A phenylalanine just short of the C-terminus marked one end of the site on this target, the YwqK family antitoxin of a toxin-antitoxin system in Kaistella jeonii. The binder was a 72-residue minibinder with two helices. Every structure and binding verdict here came from computation, with no experiment behind it.

Target sequence: MKKIFIIFYLIFSCSVFCQEKLSSNEIYFQNNLAHKISDNNLFSGTVEDFKKSHISYSAEYLDGFLTNESFYYNFQKKLNKDIRYKKIYYSNNLKVKEETFLSTAEKNSTTEFDENGKKKIYEFLKDGKVVFSQNFLNGKLNGKLFNIDKKGDSCISYYSNGKMISTNFKK

Starting binder: NDYEPLSINQLQEILEQLQEQVDIIKDEIDDDDDDDDDDDKLEEKFEELQDLQEQIPDITMAIQMRQSLENQ

Here is the predicted structure of the unmutated complex.
């Protein structure tokens, strides 16, 4: 019994990692759900598109729902890495998060969105650290804001309805 | 050139303009045509984006300083 469960768990884990890979012209959309052209079934797996020998776009689907997509730099001369410049995350066909990346693969910014498509959180990073972050409510600054200036001094402030109402600035 | 003393409202307008410019550059990155997707252009847009993003913490600190003085 126990040995059978271990073997079954390993087989199940292996099958989860074996996702189908298609190009974007091998799927079609019906009622905003991705289907395979080959058998008309809902698609679960990865879409990969290439430009000149390197990946230019990828997307992941679960039961026809787009869950994320990535856009890649086109480094024709030095193609030993797939480096994103943007990744977008979806939940229930709504954009919920967006990340931007430098050509060094370093994360540049993160934006999170509310259910109406408006910014909820924005972060800017430098050298792997958040140096600026904002909170929004209904498209206006609201809540905590954090920043580090170029001298390395940090500050926190609070906003309400687009207006700074307090800060811990020190001289 | 350091320059005129700016009010909190003037600094806040500049901050909003910088944030809008960040959004515009990000949309230009989103709207790039695949046929014209040239890394040189993309790198230039990211340099512009970073330049704007790096100004925002500094002007935010100026607003925080002015707000702190007005609360005294």
């Amino acid at each position: 019994m126990k040995k059978i469960f271990i073997i079954f768990y390993l087989i199940f884990s292996c099958s989860v990692f074996c996702q189908e890979k298609l190009s974007s012209n091998e799927i079609y959309f019906q009622n905003n759900l991705a289907h395979k052209i080959s058998d008309n079934n809902l698609f679960s797996g990865t879409v990969e598109d290439f430009k000149k020998s390197h990946i230019s776009y990828s997307a992941e689907y679960l039961d026809g729902f787009l869950t994320n997509e990535s856009f890649y730099y086109n480094f024709q001369k030095k193609l030993n890495k797939d480096i994103r410049y943007k990744k977008i995350y979806y939940s229930n066909n709504l954009k919920v998060k967006e990340e931007t990346f430098l050509s060094t693969a370093e994360k540049n910014s993160t934006t999170e969105f509310d259910e109406n498509g408006k910014k909820k959180i924005y972060e800017f990073l430098k050298d792997g650290k958040v140096v600026f972050s904002q909170n929004f409510l209904n498209g206006k600054l609201n809540g905590k804001l954090f920043n580090i200036d170029k001298k390395g001094d940090s500050c926190i402030s609070y906003y309400s309805n687009g207006k700074m109402i307090s800060t811990n600035f020190k001289k | 050139n350091d320059y005129e003393p700016l009010s909190i409202n003037q600094l806040q307008e500049i901050l909003e303009q910088l944030q809008e410019q960040v959004d515009i550059i990000k949309d230009e990155i989103d709207d790039d045509d695949d046929d014209d997707d040239d890394d040189d252009k993309l790198e230039e847009k990211f340099e512009e984006l970073q330049d704007l993003q790096e100004q925002i913490p500094d002007i935010t600190m100026a607003i925080q300083m002015r707000q702190s003085l007005e609360n005294q």

In the starting model, the binder's Met61, Gln64, Met65 and Ser68, late in helix 2, gathered around that phenylalanine, target Phe169. The middle of the helix crossed target Phe124 and Phe132, and its beginning lay against target Tyr73 and Tyr85. Helix 1 added mostly polar contacts. All changes below were made in the binder, with the starting design serving initially as the current lead.

## Variant 1

I'd call Glu54Asp, Gln64Arg and Gln72Leu together a heavy loser for predicted binding. In helix 2, Glu54 had formed a salt bridge with target Lys126, while Gln64 had hydrogen-bonded to target Asn147 and Ser157. Terminal Gln72 had no steady partner. The variant could not be placed reliably, so its contacts were unknown, but arginine may have been too long for the glutamine's niche.

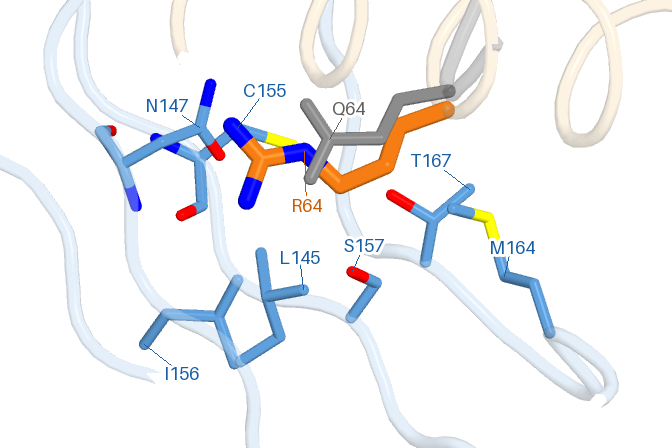
Gln64Arg is overlaid on the earlier pose, with the old side chain gray, the new one orange, and target residues including Asn147 and Ser157 blue. Here and below, any dashes link polar atoms that lie close in one sampled model; some don't hold up in repeat predictions, and the text doesn't count them.

## Variant 2

Given Pro57Tyr and Gln64Ser, the variant was expected to bind far less well than the current lead. Pro57, midway along helix 2, had rested on target Phe132, its backbone hydrogen-bonded to target Asn147. No dependable pose emerged. Tyrosine might have crowded that spot, or serine might have been too short to reach Gln64's partners.

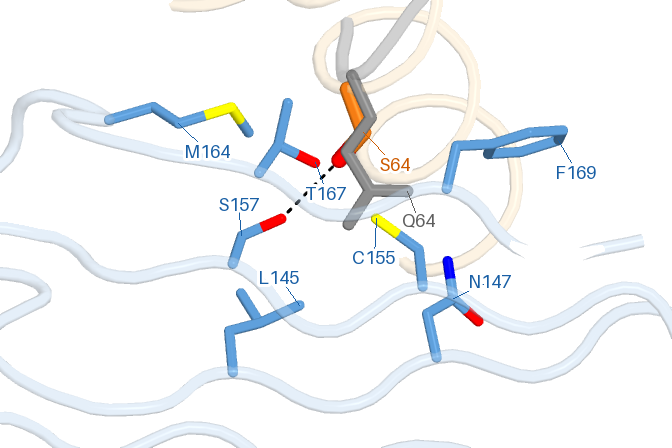
Gln64Ser is shown with target Asn147, Cys155, Ser157 and Phe169.

## Variant 3

Versus the current lead, the Gln50Leu, Gln53Leu and Pro57Ile variant was predicted to be about as good a binder. Within helix 2, position 50 left target Leu102, position 53 lost hydrogen bonds to target Asn108 and Tyr122, and position 57 lost its backbone bond to target Asn147. Each new side chain lay against target Phe124, so nonpolar packing plausibly offset those losses. The changes were not kept.

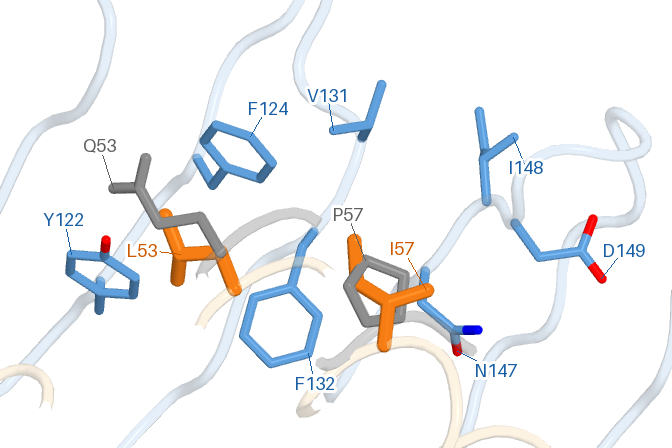
Pro57Ile and Gln53Leu appear beside target Tyr122, Phe124 and Phe132.

## Variant 4

With Gln12Glu and Phe46Met present, the binder's hold was predicted to loosen sharply. Gln12 in helix 1 had no lasting contact, whereas Phe46 in helix 2 had nestled among target Tyr73, Tyr85, Thr100 and Phe101. Flexible methionine may have replaced the flat ring poorly, although the paired changes and an uncertain pose left the cause open.

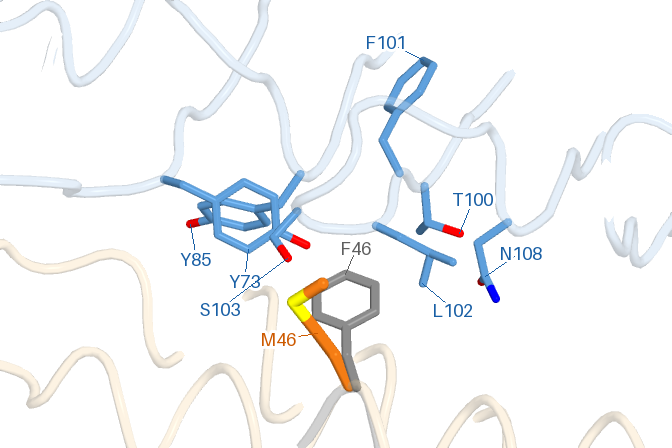
Phe46Met is overlaid on the earlier pose near target Tyr73, Tyr85 and Thr100.

## Variant 5

Gln64Glu, Ser68Leu and Gln72Arg in the binder were expected to lower affinity greatly. All sat toward the C-terminus, where Gln64 and Ser68 had touched target Phe169, and the variant found no convincing placement. Glutamate has glutamine's shape but carries a charge and lacks its hydrogen-bond donor, possibly a poor match for target Asn147 and Ser157.

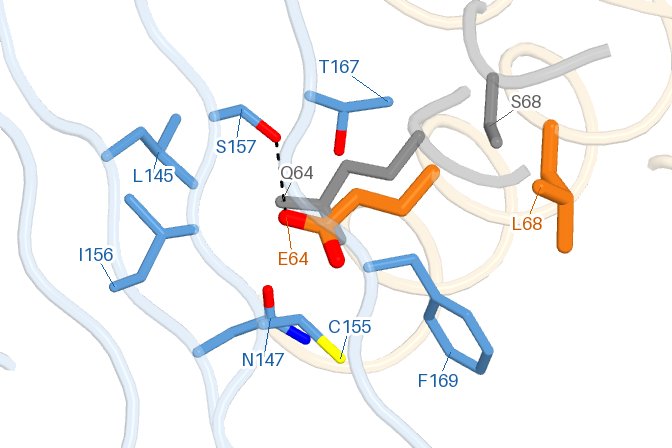
Gln64Glu and Ser68Leu are drawn with target Asn147, Ser157 and Phe169.

## Variant 6

When Gln12Glu, Leu49Phe and Thr60His were modeled, the complex was strongly destabilized. In helix 2, Leu49 had only grazed target Asn108, and Thr60 had fitted against target Phe132 and Asn147. The larger rings may not have had room, but there was no trustworthy pose to check. Gln12Glu, shared with variant 4, could not be cleared either.

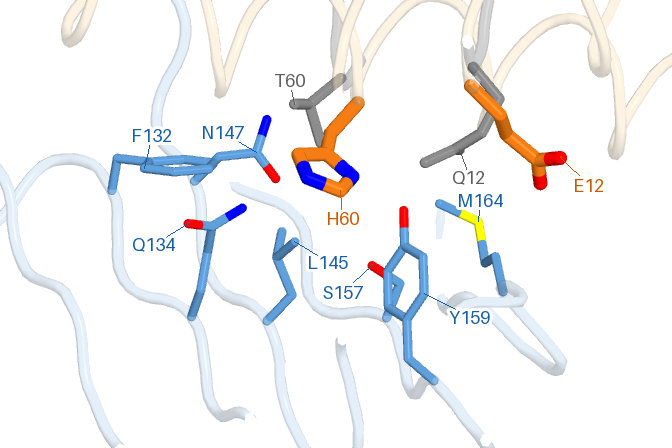
Thr60His and Gln12Glu are overlaid on the earlier pose with target Phe132, Asn147 and Tyr159.

## Variant 7

I'd call Lys41Glu with Met65Glu a winner for predicted binding. Position 41, early in helix 2, had no steady target contact before or after, and Glu65 leaned on target Phe169 as methionine had. The contacts therefore did not explain the gain, though extra negative charge may have suited this lysine-rich target. Both changes were carried forward in the new current lead.

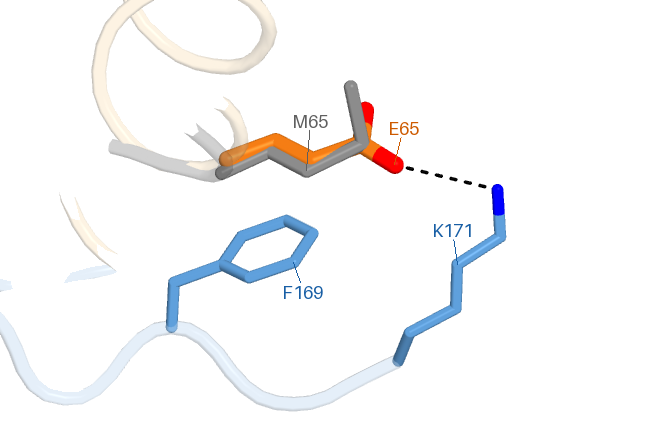
Met65Glu is shown beside target Phe169 and Lys171.

## Variant 8

Given Phe46Glu and Gln53Glu, the variant was expected to fall far short of the current lead in binding. Phe46 had packed among target Tyr73, Tyr85, Thr100 and Leu102, and Gln53 had hydrogen-bonded to target Asn108 and Tyr122. Neither glutamate found a steady partner. The binder shifted, and its Asp39 lost contact with target Tyr73 and Asn74. Either new charge could have been responsible.

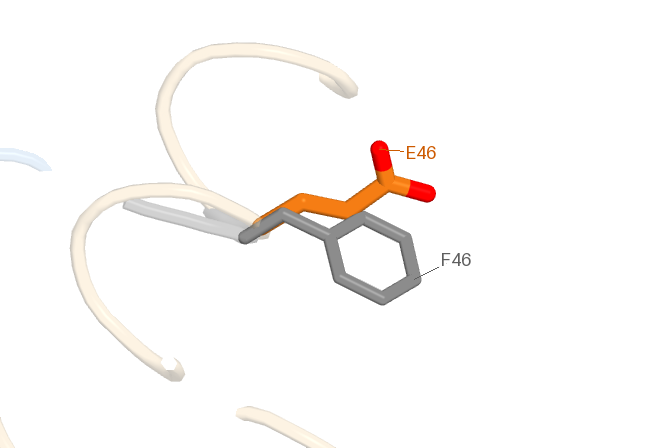
Phe46Glu is shown with the old binder overlaid on the new pose and no target residue near enough to draw.

## Variant 9

Versus the current lead, the Asp32Gly and Pro57Ile variant was predicted to bind about equally well. Loop position 32 made no steady contact either way. Ile57 still touched target Phe132 but lost the backbone bond to target Asn147. New hydrogen bonds from helix 1, including Gln12 to target Tyr159, may have compensated. The current lead stayed as it was.

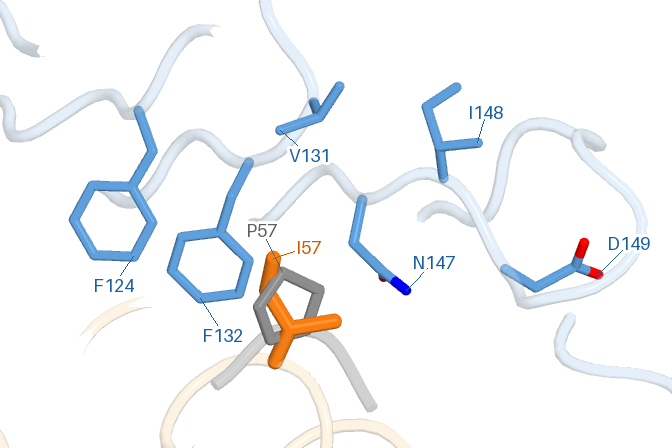
Pro57Ile appears with target Phe124, Phe132 and Asn147.

## Variant 10

With Ile29Val and Met61Ser in place, the binder's modeled grip loosened greatly. Val29 in helix 1 retained isoleucine's contact with target Tyr85. In helix 2, Met61 had packed among target Asp149, Asp153, Ser154, Cys155 and Phe169, whereas serine offered only a hydrogen bond to target Asn147, and the pose moved. Emptying that pocket seemed the likelier cause.

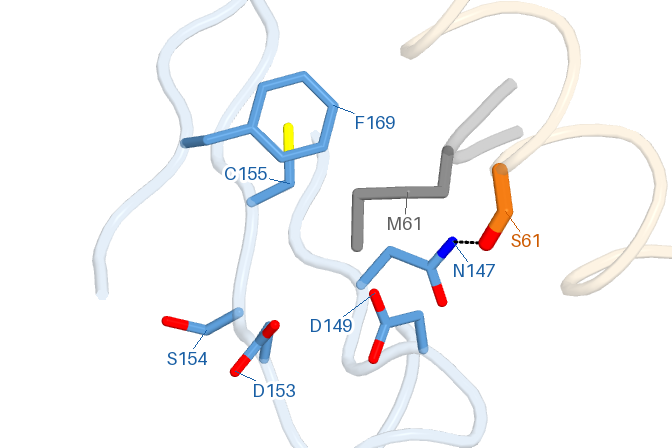
Met61Ser is drawn with target Asn147, Asp149, Cys155 and Phe169.

## Variant 11

I'd call Asp39Gly, Phe46Glu and Glu54Asp roughly neutral for predicted binding. Gly39, at the start of helix 2, gave up contacts with target Tyr73 and Asn74, while Asp54 preserved the salt bridge to target Lys126. This time Glu46 hydrogen-bonded to target Tyr73 and Ser103, suggesting that polar bonds could stand in for aromatic packing here. The set was not adopted.

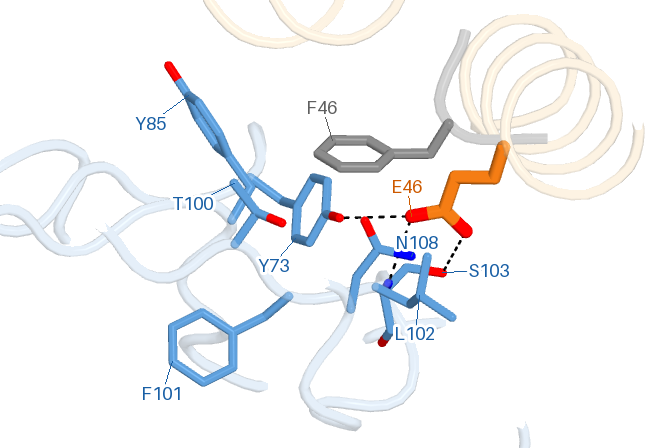
Phe46Glu is shown among target Tyr73, Leu102 and Ser103.

## Variant 12

Given Asp30Leu, Phe46Glu and Glu54Asp, the variant was expected to surpass the current lead in binding. Position 30 in helix 1 traded a salt bridge with target Lys86 for packing against target Tyr85, whose ring is a natural partner for leucine. Glu46 and Asp54 bonded as in variant 11, and the binder's Asp39 moved to the backbone of target Gln76 and Lys77.

The advantage over variant 11 could have come from gaining Leu30, keeping Asp39, or both. This variant became the current lead, with all three changes carried forward.

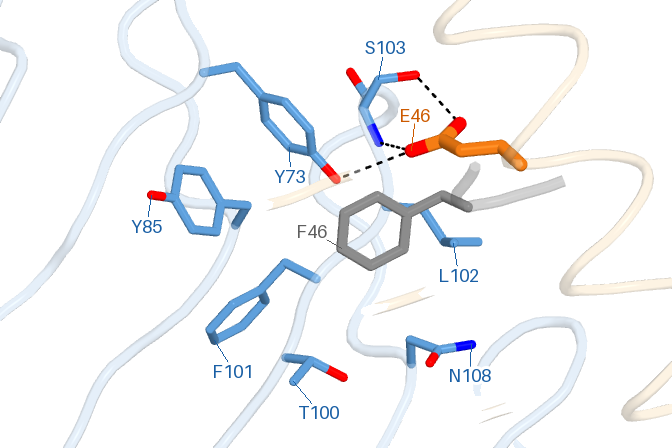
Phe46Glu appears with target Tyr73, Tyr85, Leu102 and Ser103.

## Variant 13

Versus the current lead, the Glu43Asp, Pro57Ile and Ser68Ala variant was predicted to be the weaker binder. Along helix 2, Asp43 maintained the salt bridge to target Lys78, and Ala68 still touched target Phe169. Ile57 stayed on target Phe124 but lost the backbone bond to target Asn147, and neighboring Asp58 let go of target Lys150. That local disruption may have contributed.

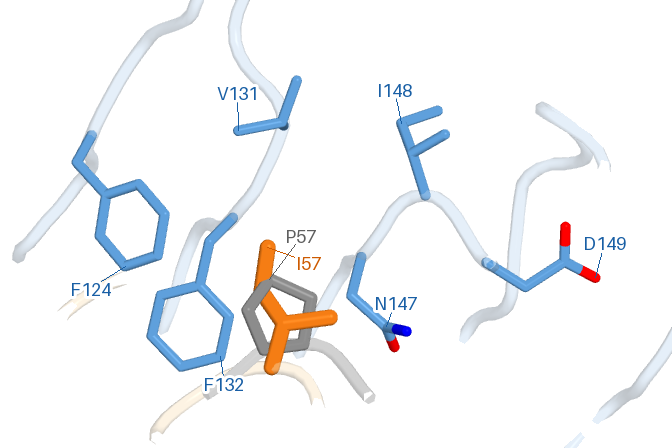
Pro57Ile is drawn near target Phe124, Asn147 and Asp149.

## Variant 14

With Asp39Gly, Gln50Asp and Asn71Leu present, the binder's hold was predicted to stay about the same. Glycine surrendered Asp39's hydrogen bonds to the target backbone from Gln76 to Lys78. Further along helix 2, Asp50 exchanged packing on target Leu102 for a salt bridge with target Lys126, and previously unengaged position 71 reached target Met164, Ile165 and Ser166. Gains and losses apparently canceled, and none of the changes was kept.

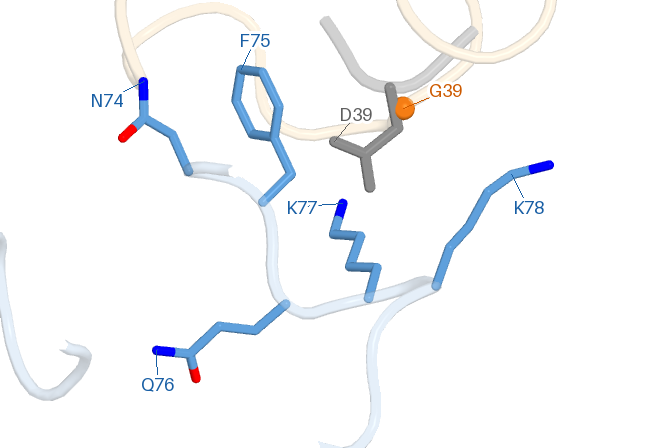
Asp39Gly is shown beside the target stretch from Asn74 to Lys78.

## Variant 15

Gln53Glu and Thr60Val in the binder were expected to reduce affinity severely. The contacts offered little explanation: Glu53 still met target Asn108 and Phe124, and Val60 still met target Phe132 and Asn147, although the binder's Asp39 lost a bond to target Gln76. A carboxylate against an aromatic ring may have been costly, consistent with variant 8, but losing threonine's hydroxyl could also have mattered.

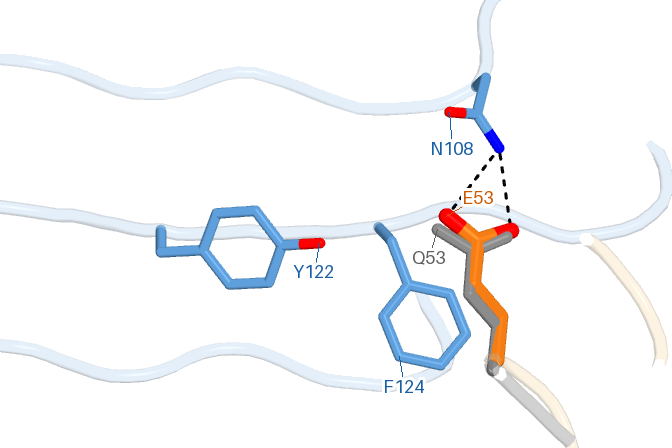
Gln53Glu appears with target Asn108, Tyr122 and Phe124.

## Variant 16

When Pro57Ile and Glu65Gln were modeled, the complex was destabilized. Position 57 again lost its backbone bond to target Asn147, and the binder's Asp58 lost its bond to the backbone of target Lys150. Gln65 only brushed target Phe169, where glutamate had packed. Since Pro57Ile had also appeared in neutral variants, its cost may have depended on the surrounding sequence, or its companion changes may have done the damage.

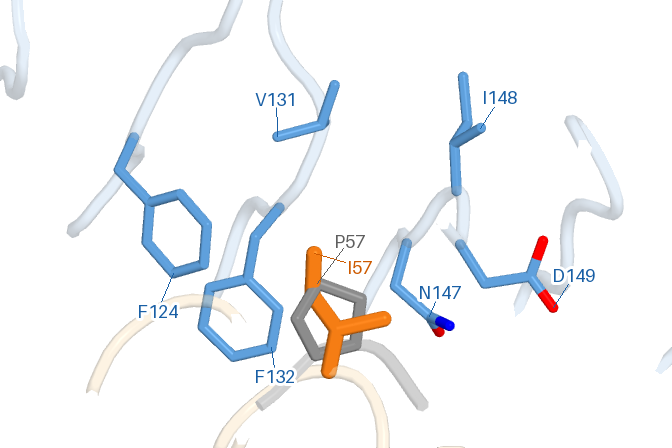
Pro57Ile is shown with target Phe124, Phe132 and Asn147.

## Variant 17

I'd call Lys26Gln, Glu46Arg and Gln50Ile a loser for predicted binding. Position 26 in helix 1 switched its hydrogen bond from target Ser109 to Asn108, and Ile50 lost glutamine's contact with target Leu102. Arg46 lay against target Leu102 and Thr104 without glutamate's bonds to target Tyr73 and Ser103. Arginine's side chain donates hydrogen bonds rather than accepting them, which plausibly made it a poor substitute.

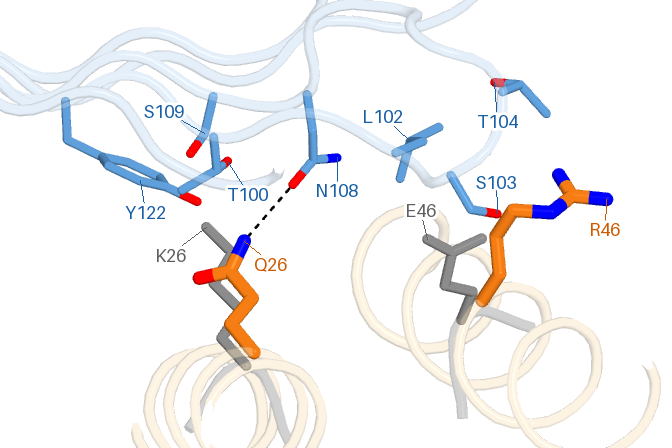
Glu46Arg and Lys26Gln are drawn with target Leu102, Ser103, Asn108 and Ser109.

## Variant 18

Given Val22His, Asp33Glu and Glu65Trp, the variant was expected to bind less well than the current lead. His22 in helix 1 gained a hydrogen bond to target Tyr122, and loop residue Glu33 a backbone bond to target Lys51, both replacing glancing contacts. Trp65 remained on target Phe169. Elsewhere, the binder's Lys26 and Asp39 lost bonds to target Ser109 and Gln76, respectively. These mixed contacts did not clearly explain the decline.

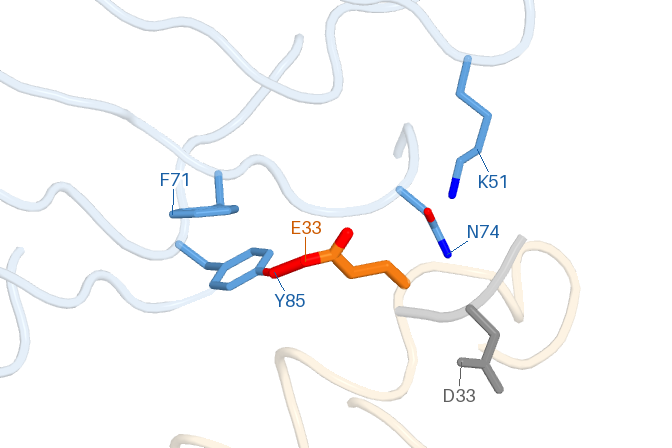
Asp33Glu is shown near target Lys51 and Asn74, with the old binder overlaid on the new pose.

## What the predictions favored

The best design overall was variant 12, predicted to bind far better than the start. It carried Asp30Leu, Lys41Glu, Phe46Glu, Glu54Asp and Met65Glu.

Final binder: NDYEPLSINQLQEILEQLQEQVDIIKDEILDDDDDDDDDDELEEKEEELQDLQDQIPDITMAIQERQSLENQ

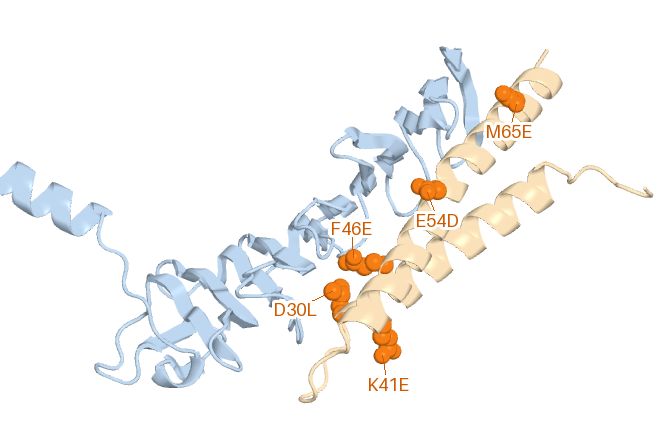
The final complex is shown with the target pale blue, the binder pale orange, and side chains that differ from the start as orange spheres.

Every variant combined changes, so preferences at single positions remained inferences. Helix 2 carried most of the interface. Near target Phe169, the predictions favored a long nonpolar side chain at binder position 61 and a neutral amide at 64, able to bond with target Asn147 and Ser157. Across target Phe124 and Phe132, they favored keeping the binder's uncharged Gln53, Ile56, Pro57 and Thr60.

Around that core, the favored binder was acidic, with Glu43, Asp54 and Asp58 pairing with target lysines, Asp39 bonding to a target loop, and further glutamates at 41 and 65. Binder position 46 accommodated either phenylalanine for packing or glutamate for hydrogen bonds to target Tyr73 and Ser103. In helix 1, Leu30 supplied a nonpolar partner for target Tyr85.

The predictions argued against combinations that replaced the binder's Gln64 or Thr60, shortened Met61 to serine, put glutamate at 53, or placed methionine or arginine at 46. Isoleucine at 57 never featured in a predicted improvement.